Target, the serine-protein kinase RsbW from Urinicoccus (possibly a single domain of it): MNDFLSLSFPRKKDYIPVARLTTSYLASLKNLDLDTIEDLRMIVTEACNLSYFLQEDQGDISLKISLGKEEITFAISCPYPEKIKEDDGSLMSESIIRSLADDLDYRDSTMLIFKSIYTDQ

Starting binder, a nanobody (VHH): QVKLEESGGGLVQAGGSLRLSCAASGRTDGIYIMGWFRQTPGKERELVAAISLRIDKTHYADSVKGRFTISRDNAKSTVYLQMNSLKPEDTAVYYCAAKRIFANFDYWGPGTQVTVSS

Predicted structure:
């Protein structure tokens, strides 16, 4: 079973750095190189931006970070993914995630982001 | 305040090349992603290419992969779009765009016309 951490935080930009710090720490447990850590930090930042700016006020943002042997997965609340294509800034954020991650899916009011990692440095 | 200004658009024959430039000025130290969008009349804007200014990671729309290259000049806060093997379908207004890391808004240039004749 993969390790995971679940975060729930208010819809305030002040908490996005917490998601970045948590991601950095989990990446350090996998001994990932600095370039990979920065990719993961950008992924989680843009994912939080999308959840923060485009989703109806549902209260807290939910983020789950799962650590596999060769994969990290982000799951973040996104009940209205169709709104992304209606906003040019959000299209840019989604495009950046797709360029840095291996896959991005939307299901069950959740944005799922998959990133392969290379732990043997 | 960030200002974006595109240049390099124009008329070109199919199969030809153009290089677009986007110069960012003003408070540019907070910009971390820049990119290019394009729009034809009656259609939504579409992303063409984007680059992370921190690590030079690039992304391209499927329709331009292998033909277009996005790059940057770190010293001048300028990004470029080299467009090769141009097709009539590439005809559009091309917009430079930029965002900051914790943005609640984006910056856009005024756009530059690219016309590819057959």

The site was largely helical. On the target, hydrophobic Met42, Met92, Ile96 and Leu100 lay among acidic Glu38, Asp39, Glu46 and Asp88, basic Lys13 and Arg20, and polar Asn49. The nanobody met it with its three CDR loops and part of its framework.

Numbering is sequential along each chain, not by an antibody scheme, and all substitutions are in the binder. Every structure and outcome here was predicted rather than measured, and real binding may differ.

## Step 1: Lys99Arg + Ile101Leu + Ala103Gly

In CDR3, Lys99 formed a salt bridge with target Glu46, Ile101 made a backbone hydrogen bond to target Asn49, and Ala103 grazed that same asparagine. Together the substitutions left predicted affinity about level and were not kept. Arg99 added a hydrogen bond to target Ser93, Leu101 packed against target Arg20 and Thr45, and Gly103 bonded to Asn49. Losses elsewhere, including binder Arg45's salt bridge to target Asp88, may have offset these gains.

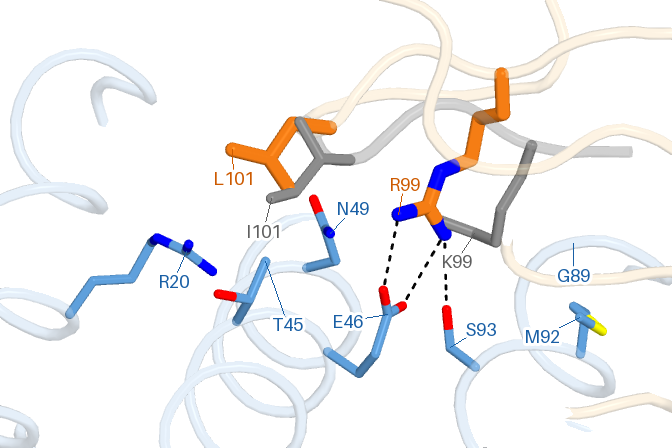
Ile101Leu and Lys99Arg near target Arg20, Thr45, Glu46 and Ser93, with old side chains gray, new ones orange and target residues blue. Only one of the repeated predictions is pictured each time, with dashes for its possible hydrogen bonds; a bond that most other predictions lack is treated as absent in the text.

## Step 2: Ile55Lys

Ile55, in CDR2, rested against target Glu38 and Met42. The lysine variant underperformed in silico and was dropped. It could not be placed reliably on the target, so the cause is unclear, but nearby acids evidently did not guarantee that a positive charge would help.

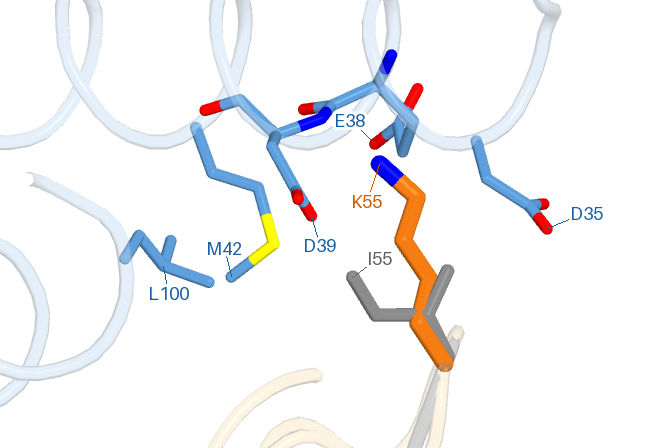
Ile55Lys, laid onto the earlier pose, near target Glu38, Asp39 and Met42.

## Step 3: Phe102Tyr

Phe102, in CDR3, packed against target Ile16, Pro17, Arg20 and Thr45, with a backbone hydrogen bond to target Lys13. Predicted affinity increased, making this the best design so far. Tyrosine kept the packing and leaned on Lys13 instead of bonding to it. A ring with a polar tip may suit this partly charged patch.

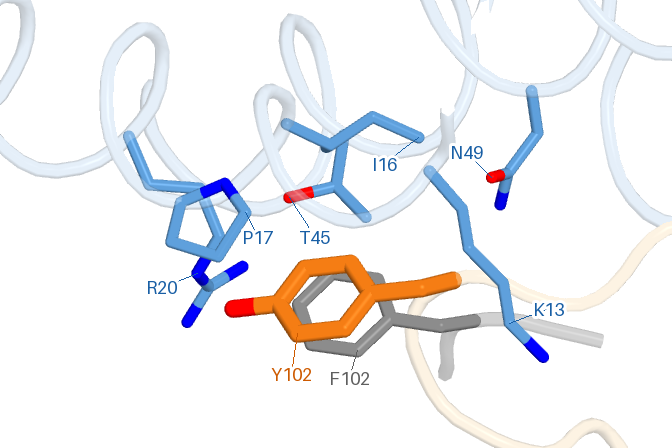
Phe102Tyr beside target Lys13, Ile16, Pro17, Arg20 and Thr45.

## Step 4: Asn104Asp

Asn104, in CDR3, lay against target Phe53. The variant underperformed in silico, and asparagine stayed. Asp104 formed a salt bridge with target Lys13 but left Phe53, while binder Phe37 and Tyr102 lost packing on target Leu91 and Thr45, respectively. In this setting, the charge pair apparently did not repay those losses.

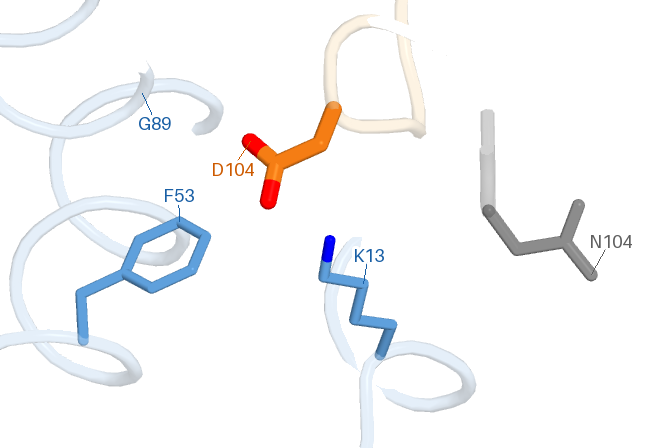
Asn104Asp near target Lys13 and Phe53, with the old binder laid onto the new pose.

## Step 5: Ser52Ile + Lys99Arg + Asp106Leu

Ser52, in CDR2, touched target Met42. In CDR3, Lys99 paired with target Glu46, and Asp106 bonded to the backbone of target Met92. The combination outperformed the best design so far in silico and replaced it. Ile52 stayed on Met42, Arg99 held Glu46 while reaching target Ser93, and Leu106 packed against target Asp88, Gly89 and Met92. Exchanging an acid for a hydrophobe beside Asp88 and Met92 plausibly helped, though no substitution can be credited alone.

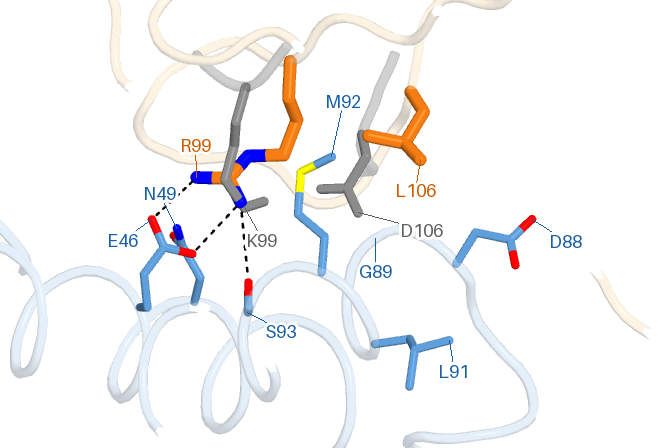
Lys99Arg and Asp106Leu near target Glu46, Asp88, Met92 and Ser93.

## Step 6: Ala103Gly

Ala103 only brushed target Asn49 and Phe53. Removing its methyl group increased predicted affinity, and glycine was carried forward. Gly103 made a backbone hydrogen bond to Asn49, and binder Arg45 regained its salt bridge with target Asp88. Glycine's flexibility may have let the loop settle.

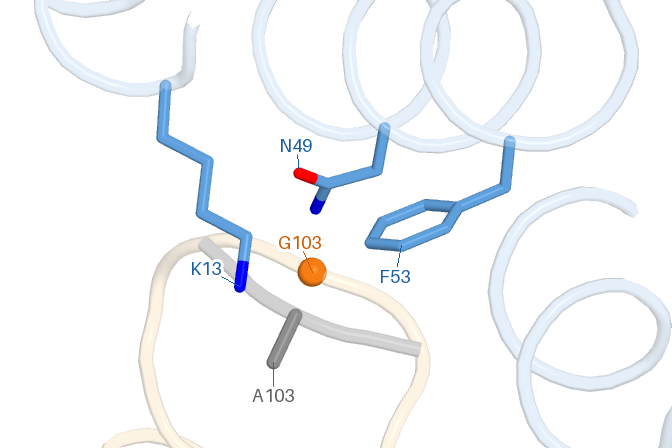
Ala103Gly near target Lys13, Asn49 and Phe53.

## Step 7: Lys57His

Lys57, in CDR2, formed a salt bridge with target Asp39 and packed on target Leu100. Histidine made little difference in silico, so lysine remained. His57 kept the packing without the salt bridge, suggesting that this charge pair contributed little.

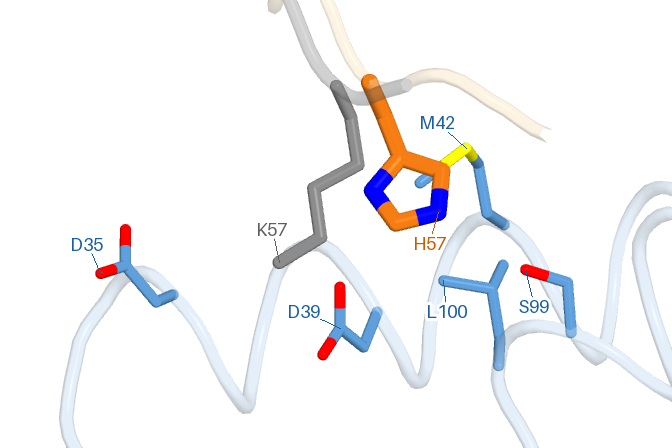
Lys57His near target Asp39 and Leu100.

## Step 8: Arg99Gly

Arg99 linked CDR3 to target Glu46 and Ser93. With glycine there, predicted affinity decreased sharply, and the variant was discarded. No dependable pose emerged. Losing the charged side chain probably removed an anchor, and may also have loosened the loop.

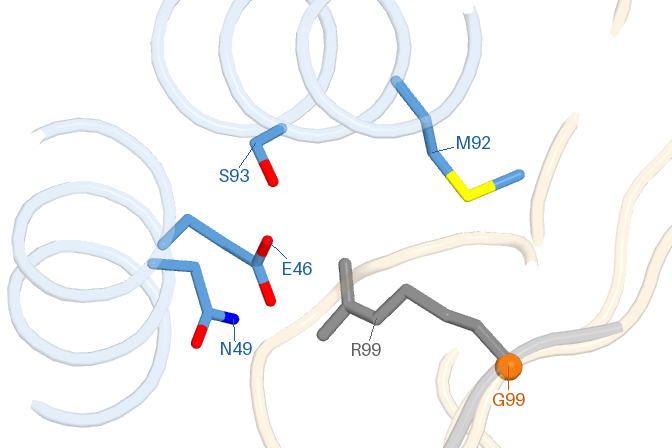
Arg99Gly, laid onto the earlier pose, near target Glu46 and Ser93.

## Step 9: His59Met + Gly103Met

His59, in CDR2, sat against target Ser99, while Gly103 bonded to target Asn49. This pair underperformed in silico and was set aside. Met59 extended its packing to target Ile96 and Leu100, but Met103 merely skimmed Asn49, and binder Leu47 lost target Met92. Either methionine could have been responsible.

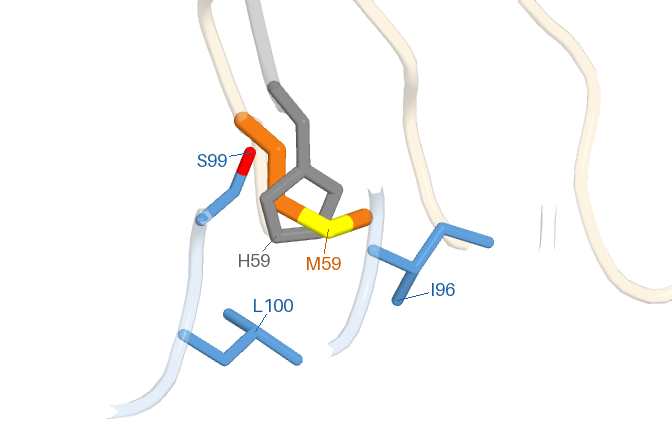
His59Met beside target Ile96, Ser99 and Leu100.

## Step 10: Ile33Ala + Asn104Asp

Ile33, in CDR1, packed on target Met92. Asn104 touched target Phe53 and Gly89 and hydrogen-bonded to target Asp87. Predicted affinity increased, and both substitutions were kept. The pose shifted: Ala33 met target Ile96, Asp104 paired with target Lys13, and binder Phe37 and Leu47 gained packing on target Leu91.

Asn104Asp alone had decreased predicted affinity in step 4. The smaller residue at 33, or the substitutions adopted in between, may have allowed a pose that accommodated it.

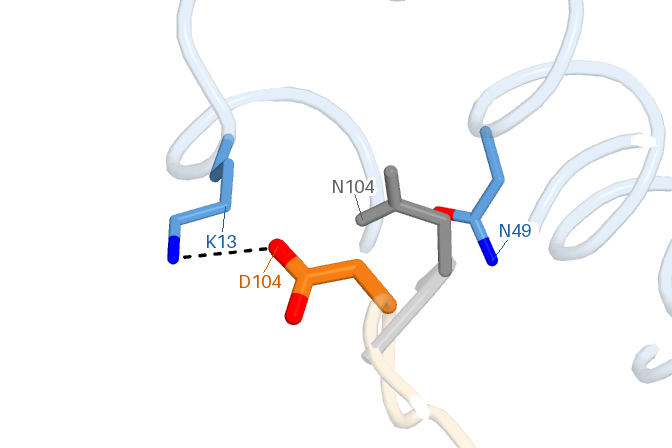
Asn104Asp near target Lys13 and Asn49, with the old binder laid onto the new pose.

## Step 11: Tyr32Gln

Tyr32, in CDR1, lay against target Met42 and Leu100. Predicted affinity held roughly steady, and tyrosine was retained. Gln32 kept Met42, lost Leu100 and hydrogen-bonded to target Glu46, so a ring seemed unnecessary here.

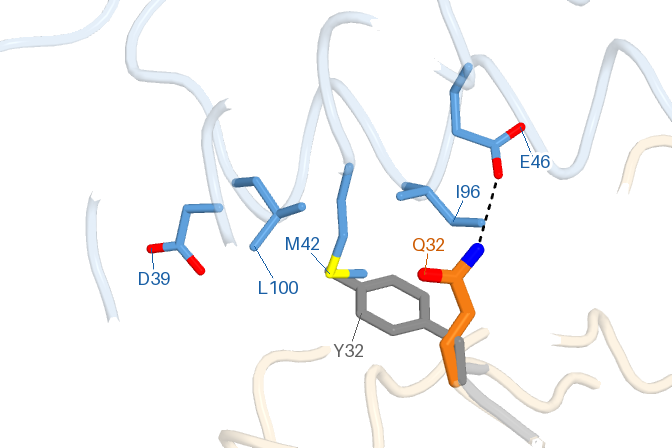
Tyr32Gln near target Met42, Glu46 and Leu100.

## Step 12: Ile55Ser

By now Ile55 had only glancing contact with target Asp39 and Leu100. Serine outperformed it in silico, giving a new best design so far. Ser55 had no lasting target contact, but binder Tyr32 gained target Glu46 and Ile96, and binder Leu47 recovered target Met92. The benefit was probably indirect, with a small polar residue letting other positions seat better.

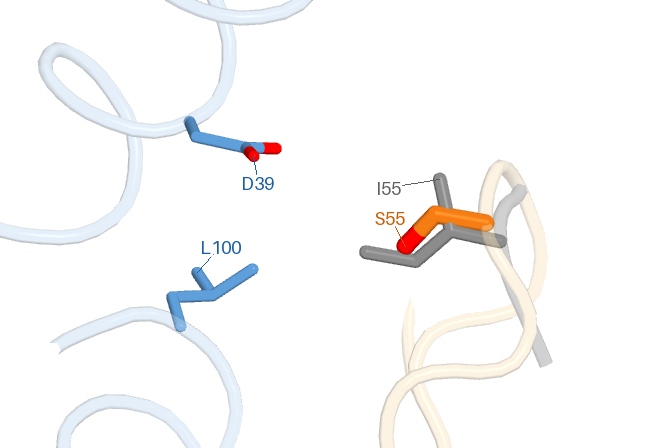
Ile55Ser near target Asp39 and Leu100.

## Step 13: Arg99Phe

Besides its salt bridge to target Glu46, Arg99 now bonded to target Ser93 and the Gly89 backbone and packed on target Ile96. The phenylalanine variant underperformed by a wide margin in silico, so arginine stayed. Phe99 packed against target Glu46, Met92 and Ile96 but supplied none of those polar bonds. Taken with the glycine result, this suggested that the position needed charge and hydrogen-bond donors more than bulk.

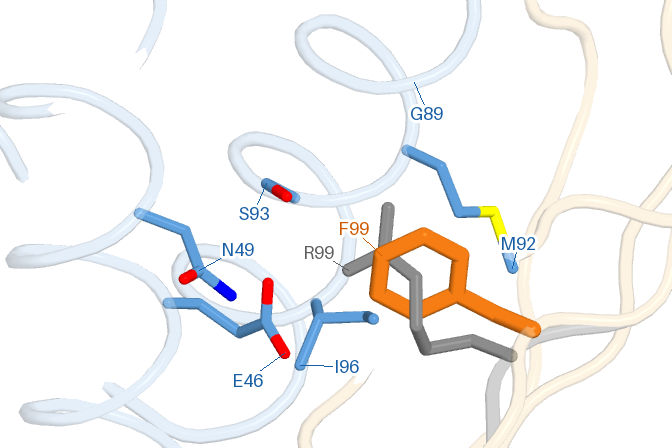
Arg99Phe among target Glu46, Gly89, Met92, Ser93 and Ile96.

## Step 14: Ser55Gly + Leu106Asn

Ser55 had no stable partner, whereas Leu106 covered target Asp88, Gly89 and Met92. A large decrease in predicted affinity ruled out the pair. Gly55 also stayed clear of the target. Asn106 still touched Met92 and bonded to the Asp88 backbone, but binder Leu47 lost target Leu91 and Met92. Disruption of this hydrophobic cluster is a likely cause, although glycine may have contributed.

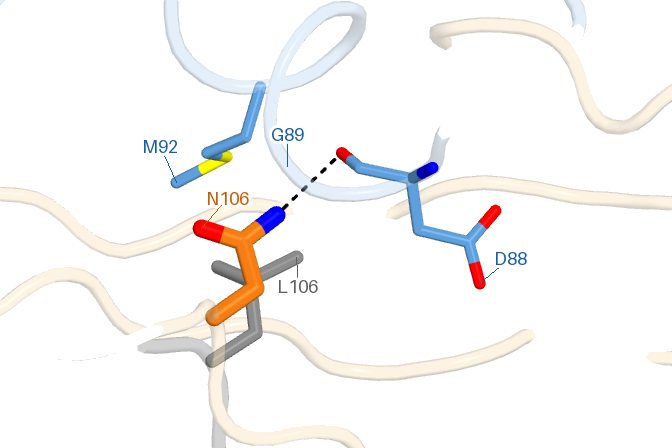
Leu106Asn beside target Asp88, Gly89 and Met92.

## Step 15: Gly103Arg

Gly103 held target Asn49 through its backbone. Arginine performed about equally in silico and was not adopted. It lost that bond and scarcely reached target Glu46 or Asn49. The position could evidently take a long side chain, and the bond appeared dispensable in this pose.

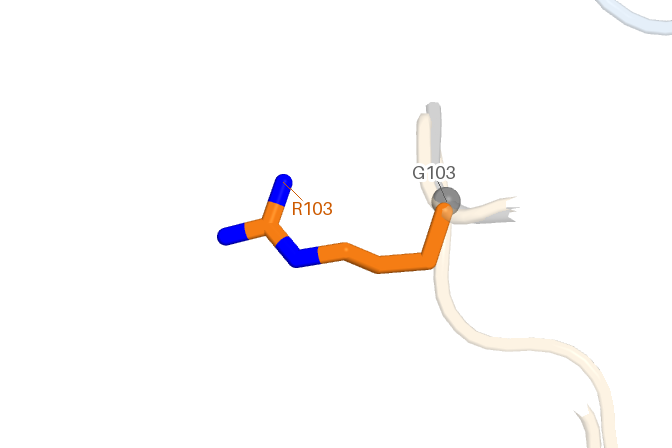
Gly103Arg, with no target residue close enough to be drawn.

## Step 16: Tyr32Phe + Tyr102Ile + Asp104Leu

Tyr32 packed on target Met42 and Ile96 and bonded to target Glu46. Tyr102 lay against target Arg20 and Met42, bonding to target Glu38 and Arg41, while Asp104 paired with target Lys13. Predicted affinity decreased, and none of the substitutions was kept. Phe32 preserved its packing, Ile102 touched only Lys13, and Leu104 lay against target Asn49, Phe53 and Gly89. All those polar bonds disappeared, a plausible cost that cannot be assigned to one position.

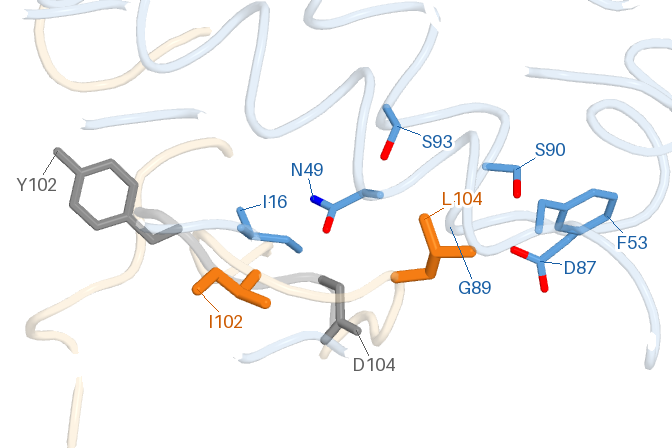
Tyr102Ile and Asp104Leu near target Ile16, Asn49, Phe53 and Gly89.

## Step 17: Tyr32Leu

Tyr32 still combined packing on target Met42 and Ile96 with a hydrogen bond to target Glu46. Leucine left predicted affinity essentially unchanged, so tyrosine stayed. Leu32 kept the packing alone. Since glutamine had also been tolerated, contact with Met42 seemed more relevant than the ring or its hydroxyl.

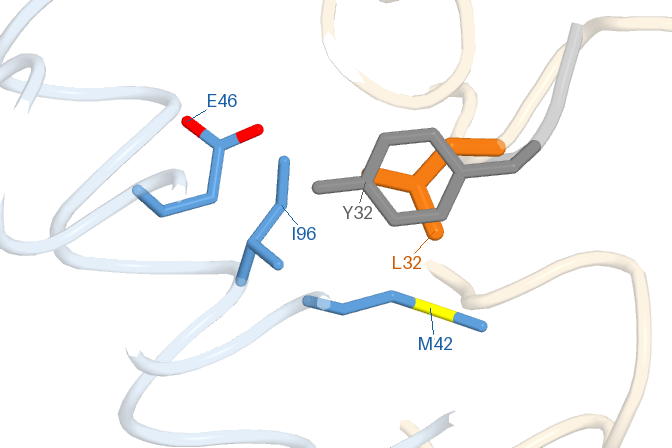
Tyr32Leu beside target Met42, Glu46 and Ile96.

## Step 18: Tyr102Arg

Tyr102 packed on target Arg20 and Met42 and bonded to target Glu38 and Arg41. The arginine variant underperformed in silico and was dropped. Arg102 found no steady partner, and neighbouring binder Gly103 and Asp104 lost target Asn49. The target's arginines may have repelled it, and the ring's packing was gone.

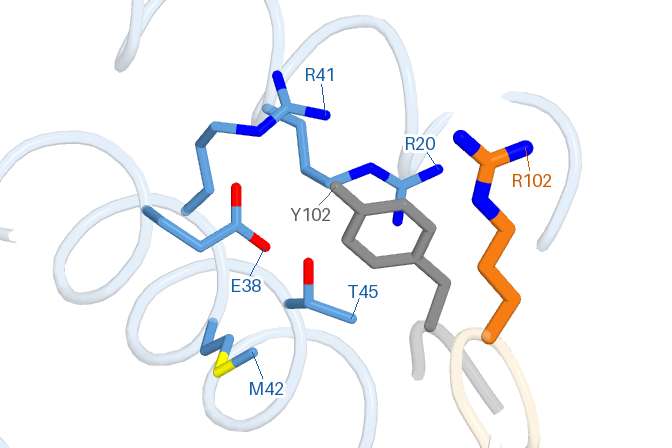
Tyr102Arg near target Arg20, Glu38, Arg41 and Met42.

## The final design and the target's preferences

The best design overall came from step 12 and carried Ile33Ala + Ser52Ile + Ile55Ser + Lys99Arg + Phe102Tyr + Ala103Gly + Asn104Asp + Asp106Leu. It far outperformed the starting nanobody in silico, with a confidently predicted interface.

Final sequence: QVKLEESGGGLVQAGGSLRLSCAASGRTDGIYAMGWFRQTPGKERELVAAIILRSDKTHYADSVKGRFTISRDNAKSTVYLQMNSLKPEDTAVYYCAARRIYGDFLYWGPGTQVTVSS

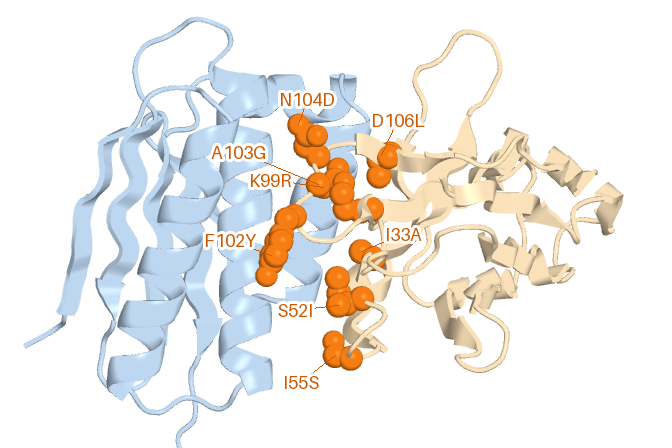
The final complex, with the target pale blue, the binder pale orange and side chains that differ from the start as orange spheres.

The predictions favored an interface carried by CDR3. Binder position 99 called for a long, positive side chain facing target Glu46, with arginine also reaching target Ser93. Position 102 did best with tyrosine, which combined ring packing with hydrogen bonds to target Glu38 and Arg41. Leucine at 106, alongside framework Phe37 and Leu47, covered the target's Leu91 and Met92 patch, while isoleucine at 52 met target Ile96 and Leu100. The evidence for 52 and 106 came only from combined substitutions.

Elsewhere, the predictions favored serine over isoleucine at 55 and glycine over alanine at 103. Aspartate at 104, facing target Lys13, was favored only in a later design together with alanine at 33. Positions 32, 57 and 103 tolerated some variety. The choices to avoid, by these predictions, were glycine or phenylalanine at 99, arginine at 102, lysine at 55 and probably a polar residue at 106.